The surface that the antibody Fv covered on the bacterial large ribosomal subunit protein bL21 consisted of strands bearing leucine and isoleucine side chains, an adjoining loop of mixed polar and nonpolar character, and the C-terminal tail.

Target sequence: MYAVFQVSGFQFNAEEGEVLRIPLQKVDKGSKLDFDEVLLLKDDDTTLIGNPLVDGAKIEAEVLEHGKDGKITIYKYKRRTKYRLTQGHRQDFSEIKINKIIAPEK

Starting Fv: VH: EVQLVQSGAEVKKPGSSVKVSCKASGGDSDLPGVSWVRQAPGQGLEWMGGIFPIFDIANYAQKFQGRVTITADESTSTAYMELSSLRSEDTAVYYCARAAFKNITISIWGQGTLVTVSS VL: NFMLTQPHSVSESPGKTVTISCTRSSGSIGGFSVYWYQQRPGSAPTTVIYRNDKRPSGVPDRFSGSIDSSSNSASLTISGLKTEDEADYYCQSQDVYEGLSVFGGGTKLTVL

Predicted complex (target, then binder):
């Protein structure tokens, strides 16, 4: 299962088990985080797209570490308009592991 | 700060098509998600469909499936709604609505576009 | 496909509290977020509540939203009514599996 979600005004790609950098979260290392601003969910048979959010979806993650002045890779679909955001963006960050991507109940 | 400016009013004959534009300007002009909603005279709001331009995916209400096409041009920050095979019942004010990019759960509405369908 | 049912009209005196209901015909009201819009005559709608109970910046705190799972409904509550609150109010929700968004029929609020 693949997701696009928003945190701190930026969009990120997620798959379960993936590690990614997001803008610094003010929580301790090892903290569990939930992200509910999910824009898209996709698996082999289904694509759910929000209008504007995929309501009821969430991403469960845990903070592995924090770091300073590191590159953060955001969702690259904006590459057609603003490629600077994916390559030159450096800031304090949290490194998170995506533990689970939860689809809405129905 | 972000404003949605729609194209001007139109008068159309039955059987023709109309294409309404919705341009985001001021501040953050990205198009995270755009919905199209119409309101016939004296009636309530009716969702027609929407698009998420960053995914290039559009959804339509079943009532309009086959007659409506919603598109976006990210380079001009403009969304479009085209409604074909117009009938007199399609006389309405057509609104675009979108979330601001950083707060995509808050809708910002265009001023509306009156489309009159008469013979 | 689902419907959102609102009372056609409600009225109440200035300074009092009014509640506008929004009942979902199928599926759980709590399954997807509810949005509320205010529309004055001749104007585009504006958002007064998003994601069930949140207010955009600039919306007075006398506007509040809630969900009641037992009646499968959402409510917009306006306390301390002012004459400027006189408008049409619409609820909205969605079904992401069907790619649908639906407005309620609208409620005309009269402050008298």
């Amino acid at each position: 299962m693949y997701a696009v979600f928003q945190v701190s005004g930026f969009q990120f790609n997620a798959e379960e088990g993936e590690v990614l950098r997001i803008p610094l979260q003010k929580v301790d290392k090892g903290s569990k985080l939930d992200f509910d601003e999910v824009l898209l969910l996709k698996d082999d048979d289904t694509t759910l797209i929000g209008n504007p959010l995929v309501d009821g979806a969430k991403i469960e993650a845990e903070v592995l570490e924090h770091g300073k002045d590191g590159k953060i890779t955001i969702y690259k679909y904006k590459r057609r308009t603003k490629y600077r955001l994916t390559q030159g963006h450096r800031q304090d960050f949290s490194e998170i592991k995506i533990n689970k991507i939860i689809a809405p109940e129905k | 700060e972000v404003q949605l400016v729609q194209s001007g009013a139109e008068v159309k004959k039955p059987g023709s098509s109309v294409k309404v534009s919705c341009k985001a300007s001021g501040g953050d002009s990205d198009l995270p998600g755009v919905s199209w909603v119409r309101q016939a005279p004296g009636q309530g709001l009716e969702w027609m469909g929407g698009i998420f331009p960053i995914f290039d995916i559009a959804n339509y209400a079943q009532k309009f499936q086959g007659r409506v096409t919603i598109t976006a041009d990210e380079s001009t920050s403009t969304a479009y709604m085209e409604l074909s095979s117009l009938r007199s019942e399609d006389t309405a004010v057509y609104y675009c609505a979108r979330a601001a990019f950083k707060n995509i759960t808050i809708s910002i509405w265009g001023q509306g576009t009156l489309v009159t369908v008469s013979s | 496909n689902f419907m959102l049912t609102q009372p056609h009209s409600v009225s109440e005196s200035p300074g009092k509290t009014v509640t506008i209901s929004c009942t979902r015909s199928s599926g759980s009201i709590g399954g997807f977020s509810v949005y509320w819009y205010q529309q004055r005559p001749g104007s585009a709608p504006t958002t007064v509540i998003y994601r069930n109970d949140k207010r955009p910046s600039g919306v007075p705190d006398r506007f509040s939203g809630s969900i009641d799972s037992s009646s499968n409904s959402a409510s917009l509550t306006i306390s301390g009514l002012k004459t400027e609150d006189e408008a049409d109010y619409y609820c909205q929700s969605q079904d992401v599996y069907e790619g649908l968004s639906v407005f309620g029929g609208g409620t005309k609020l009269t402050v008298l």

All structures were computational predictions, and each outcome was calculated from the modelled interface rather than measured. Binder residues carry H: or L: for the heavy or light chain and are numbered sequentially along each; target residues have no prefix. Each variant was built on the best design so far, the incumbent, and compared with it.

## Variant 1: H:F52I

The substitution H:F52I in CDR-H2 gave a comparable predicted binder. Phenylalanine lay against L39, I49, G50 and P52, whereas isoleucine reached only I49 and G50. A smaller hydrophobic side chain apparently sufficed, but the starting design remained the incumbent.

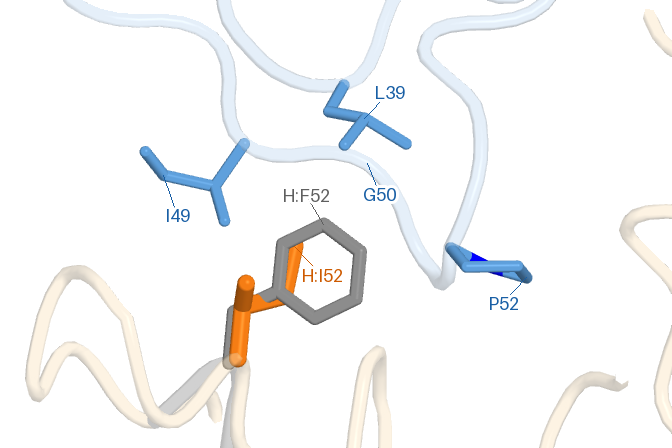
H:F52I beside L39, I49, G50 and P52, with the old side chain gray, the new one orange and target residues blue. The close-ups each come from a single predicted structure, whose polar contacts are dashed; the discussion ignores those that don't recur across predictions.

## Variant 2: H:F101L + H:I106L + L:Q94R

H:F101L + H:I106L + L:Q94R produced a poorer predicted binder and was discarded. In CDR-H3, H:F101 had grazed Q6, G9 and Q11, and H:I106 had lacked a consistent partner. In CDR-L3, L:Q94 had hydrogen-bonded to D55 and the L53 backbone. The variant could not be placed reliably on the target, leaving the cause uncertain.

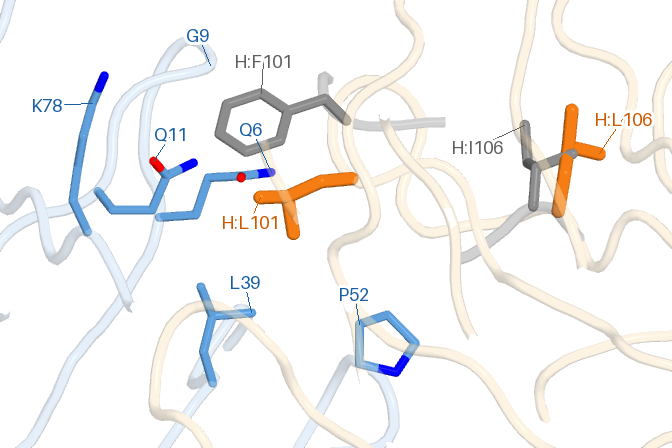
H:F101L + H:I106L with Q6, G9, Q11, L39, P52 and K78.

## Variant 3: H:I57L + L:Y97W

With H:I57L + L:Y97W, the Fv was a better predicted binder and became the incumbent. In CDR-H2, leucine preserved the contact with I49. In CDR-L3, tryptophan kept tyrosine's contacts with L48, P104 and K106, added T46, and hydrogen-bonded to the backbone of E105 instead of P104. Its broader ring plausibly bridged strand and tail more fully, although neither substitution was tested alone.

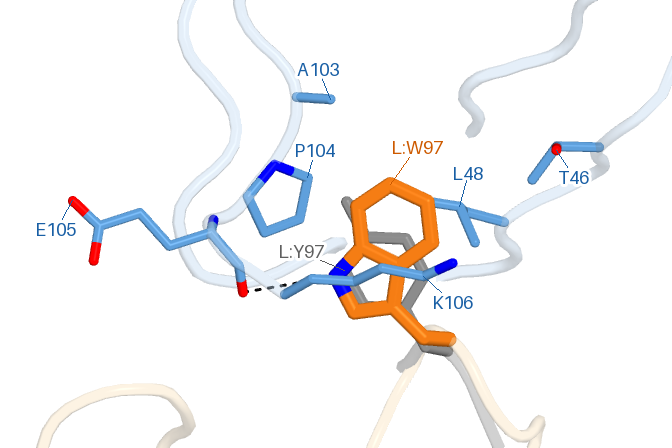
L:Y97W among T46, L48 and tail residues A103 to K106.

## Variant 4: H:S35H + H:D56W + L:F32K

Predicted binding was essentially unchanged by H:S35H + H:D56W + L:F32K, so the incumbent stood. In CDR-H1, histidine turned a marginal contact with N51 into packing and a hydrogen bond, while the CDR-H2 tryptophan settled against R79. H:E74 and L:Q94 also gained hydrogen bonds to the target backbone. However, the CDR-L1 lysine only brushed D55, where phenylalanine had rested, and H:F55 lost Y75. Gains and losses may have cancelled.

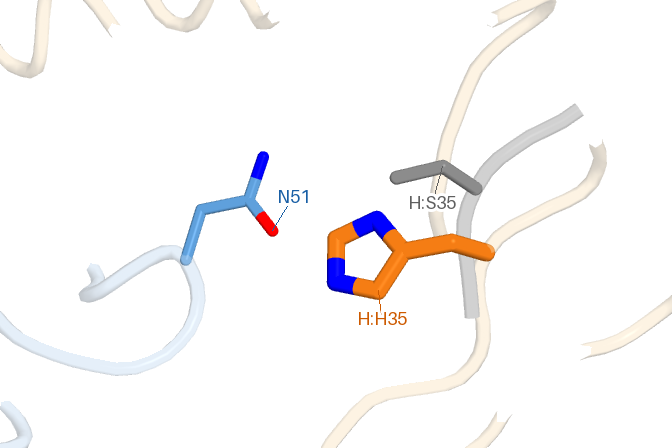
H:S35H beside N51.

## Variant 5: H:P53V + L:R51G

The pair H:P53V + L:R51G made a poorer predicted binder and was dropped. The CDR-H2 proline had lightly touched Y77, and the CDR-L2 arginine had leaned on L53; neither replacement held a contact. Removing the arginine side chain probably uncovered part of L53, though losing proline's rigidity could also have mattered.

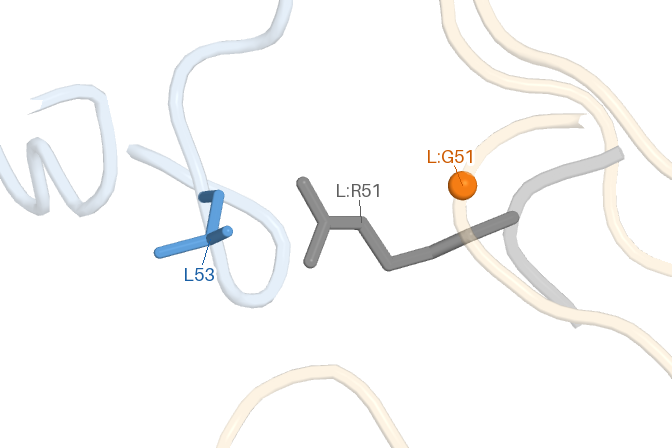
L:R51G beside L53.

## Variant 6: L:F32N

L:F32N alone yielded a better predicted binder and was carried forward. Both side chains lay against D55, so the contacts did not explain the gain. A small polar amide may have suited this acidic neighbour better than a phenyl ring did.

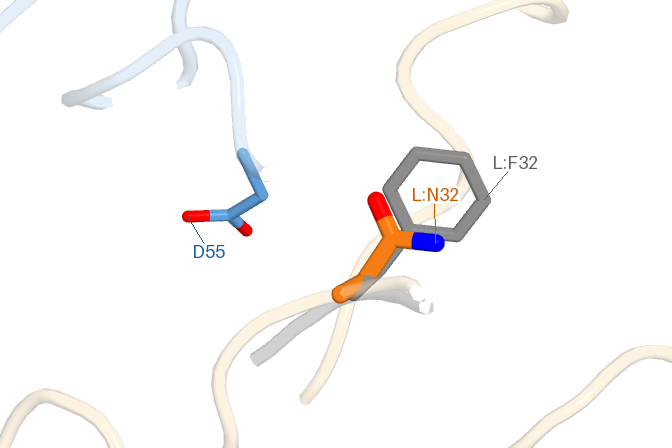
L:F32N beside D55.

## Variant 7: H:S29K + L:Y35N + L:W97Q

Combining H:S29K + L:Y35N + L:W97Q gave a far poorer predicted binder, which was rejected. Position H:29 had no stable contact in either form, and L:35 lost only a glancing one with P52. Glutamine at L:97 retained L48 and K106, bonding to the latter's backbone, but gave up T46, P104 and E105. The Fv shifted, and H:S35 lost its hydrogen bond to N51. Removal of the large ring was the likeliest cause, though not an isolated one.

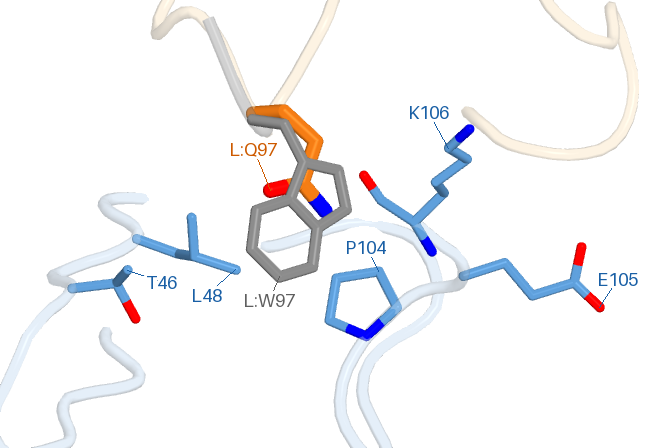
L:W97Q with T46, L48, P104, E105 and K106.

## Variant 8: H:F52L + L:S33Y + L:W97V

H:F52L + L:S33Y + L:W97V was a far poorer predicted binder and was set aside. Leucine at H:52 kept I49 and added G50 and P52. Tyrosine in CDR-L1, however, replaced serine's hydrogen bonds to D55 with simple packing, and valine at L:97 left the tail and scarcely reached L48. Either light-chain loss could have contributed.

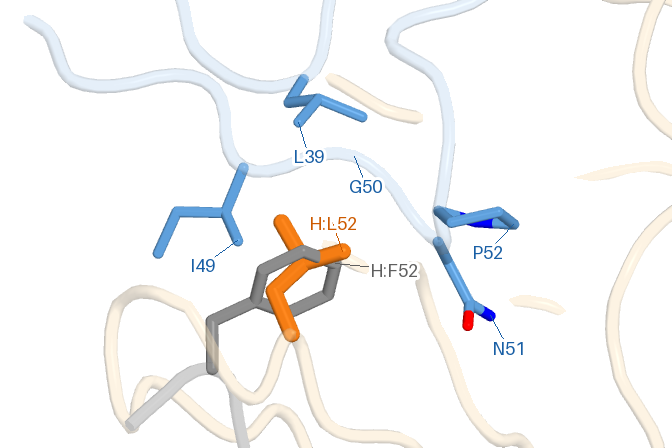
H:F52L with L39 and residues I49 to P52.

## Variant 9: L:Q94V

The single substitution L:Q94V resulted in a poorer predicted binder, so glutamine stayed. Its amide had hydrogen-bonded to D55 and the backbones of N51 and L53. Valine, short and nonpolar, only skimmed N51, and L:N32 also lost contact with D55. This loop seemed to favor a partner with both reach and hydrogen-bonding groups.

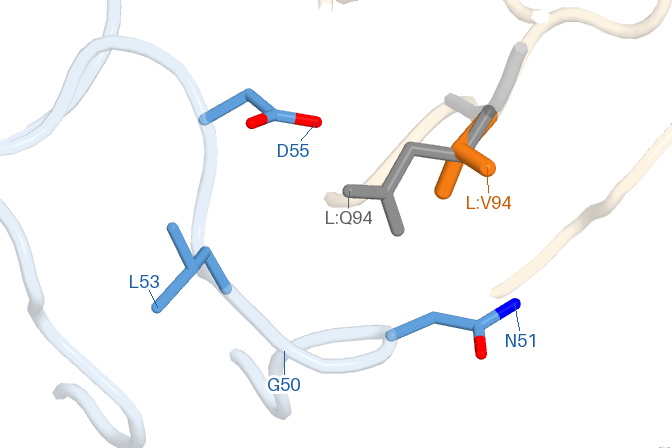
L:Q94V with G50, N51, L53 and D55.

## Variant 10: L:N32H + L:S33N

L:N32H + L:S33N left predicted binding about level and was not adopted. Histidine maintained the contact with D55, while asparagine at L:33 preserved serine's hydrogen bonds and added packing there. L:R51 gained a salt bridge to E37, yet the extra contacts brought no clear benefit.

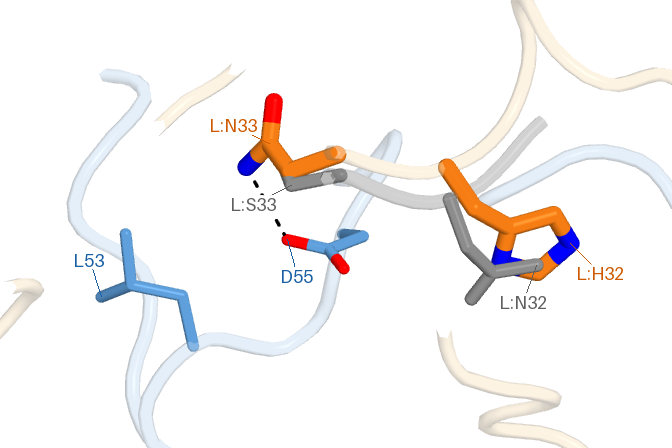
L:N32H + L:S33N near L53 and D55.

## Variant 11: H:I104V

After H:I104V in CDR-H3, the Fv was a similar predicted binder, and isoleucine was retained. The shorter valine lost E37 but still met Q6 and L53, suggesting that the contact with E37 contributed little.

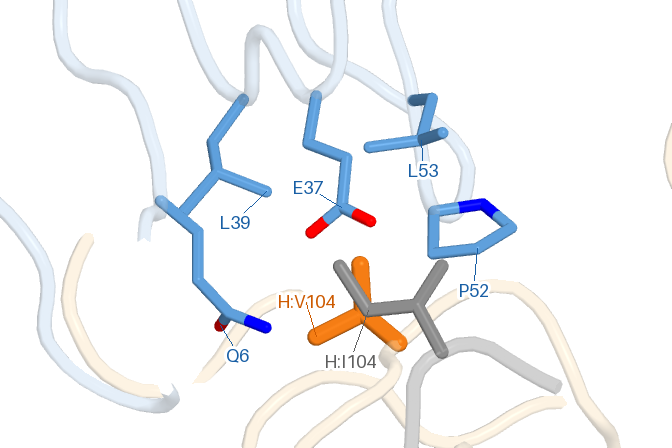
H:I104V with Q6, E37, L39, P52 and L53.

## Variant 12: L:W97P

L:W97P made the Fv a far poorer predicted binder and was rejected. Of tryptophan's partners, proline kept only K106, and the hydrogen bond to E105 vanished. The disturbance spread: H:L57 moved from I49 to L40 and K42, and both L:N32 and L:S33 lost interactions with D55. This variant isolated the importance of L:97, although proline's backbone constraint may have compounded the loss of the indole.

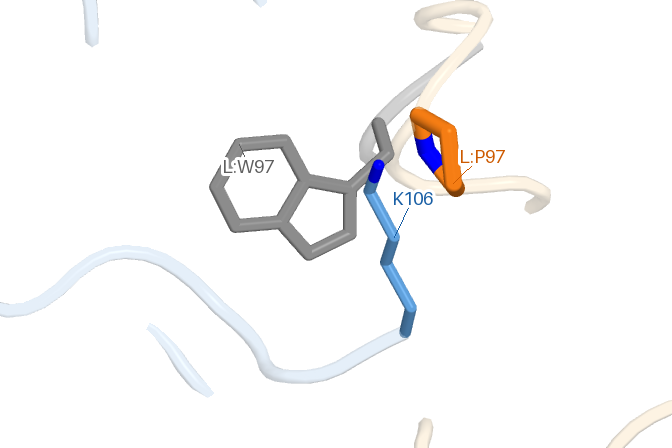
L:W97P near K106, with the old binder superimposed on the new pose.

## Variant 13: H:P53T + L:Q94R

With H:P53T + L:Q94R came a far poorer predicted binder, and the incumbent held. Threonine lost proline's contact with Y77, and neighbouring H:I54 lost Y75. Arginine still engaged N51 and formed a salt bridge with D55, but forfeited the hydrogen bond to the L53 backbone. Whichever substitution did the damage, the new charge pair did not offset it.

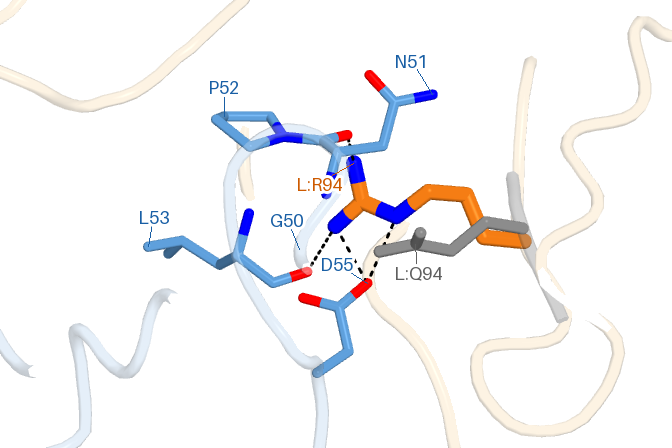
L:Q94R with residues G50 to L53 and D55.

## Variant 14: H:A99D

H:A99D in CDR-H3 gave a roughly equivalent predicted binder and was not kept. Aspartate sat against P52 as alanine had, with no evident partner for its charge. H:S35 lost its hydrogen bond to N51 at little apparent cost.

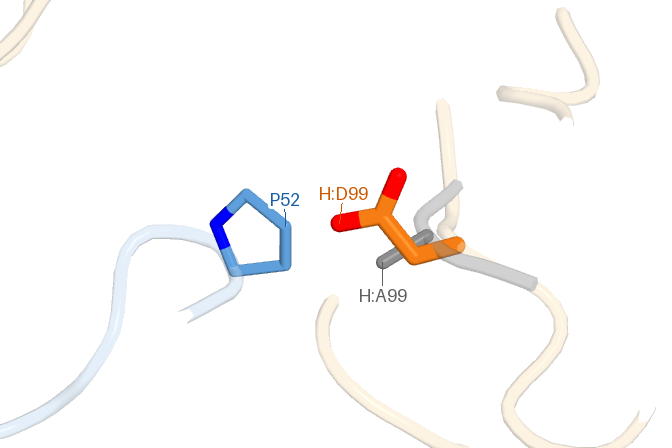
H:A99D beside P52.

## Variant 15: H:D28E + H:A99Y + L:S33N

The combination H:D28E + H:A99Y + L:S33N was a better predicted binder and replaced the incumbent. Position H:28 in CDR-H1 made no lasting contact before or after. Tyrosine extended alanine's contact with P52 to N51, L:N33 added packing to the hydrogen bonds with D55, and L:R51 gained a salt bridge to E37. Since those light-chain gains had also appeared in variant 10 without benefit, tyrosine was a plausible but unproven contributor.

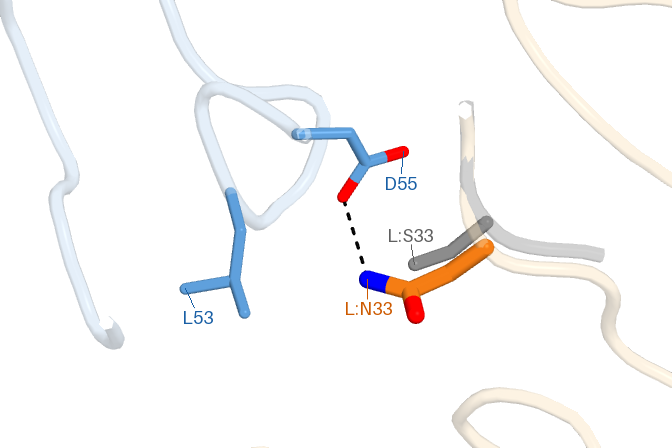
L:S33N near L53 and D55.

## Variant 16: L:S101T

L:S101T in CDR-L3 made no appreciable difference to predicted binding and was not retained. Threonine hydrogen-bonded to N51, which serine had only grazed, and L:V96 gained contact with D55. The contacts did not reveal why these additions failed to help.

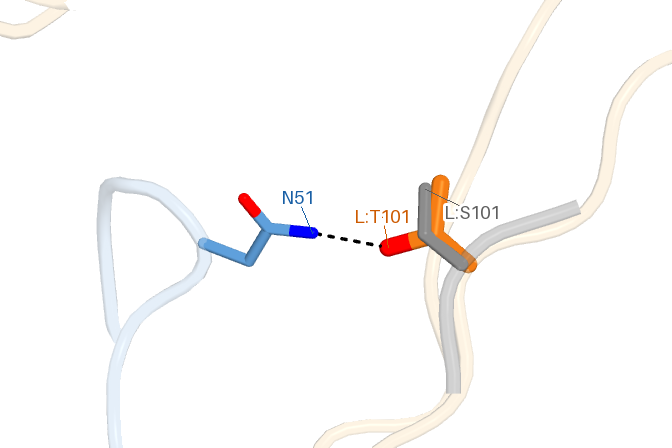
L:S101T beside N51.

## The resulting design

Variant 15 was the best overall, carrying H:D28E + H:I57L + H:A99Y + L:F32N + L:S33N + L:Y97W. It was a far better predicted binder than the starting Fv, with an interface modelled at moderate confidence.

Final Fv: VH: EVQLVQSGAEVKKPGSSVKVSCKASGGESDLPGVSWVRQAPGQGLEWMGGIFPIFDLANYAQKFQGRVTITADESTSTAYMELSSLRSEDTAVYYCARYAFKNITISIWGQGTLVTVSS VL: NFMLTQPHSVSESPGKTVTISCTRSSGSIGGNNVYWYQQRPGSAPTTVIYRNDKRPSGVPDRFSGSIDSSSNSASLTISGLKTEDEADYYCQSQDVWEGLSVFGGGTKLTVL

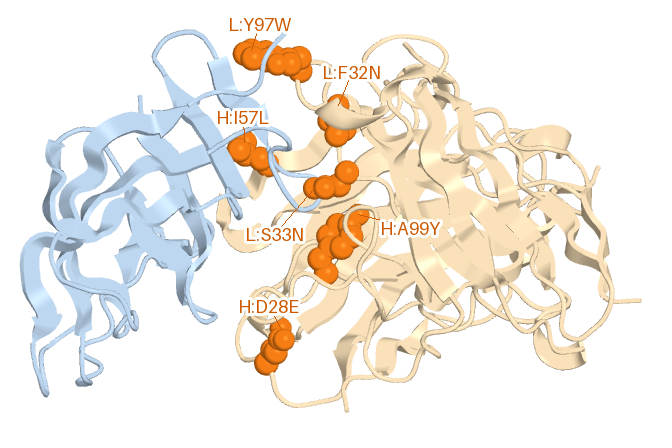
The whole final complex, with the target pale blue, the binder pale orange and side chains that differ from the start as orange spheres.

The predictions favored a large aromatic side chain at L:97, with tryptophan spanning L48 and the tail. Along the loop from N51 to D55 they favored neutral polar groups: glutamine at L:94, asparagine at L:32, and a small hydrogen-bonding residue at L:33. Hydrophobic residues at H:52, H:55 and H:57 covered the patch around L39 and I49, while H:Y99 met N51 and P52, and L:R51 paired with D36 and E37. Somewhat smaller hydrophobic side chains were tolerated at H:52 and at H:104, beside L53.

The predictions argued against shrinking L:97 or replacing L:Q94 and, less certainly because these were tried only in combination, against removing H:P53 or L:R51 or placing a bulky ring at L:33. They favored preserving aromatic coverage of the tail and the hydrogen bonds around D55 over simply adding contacts.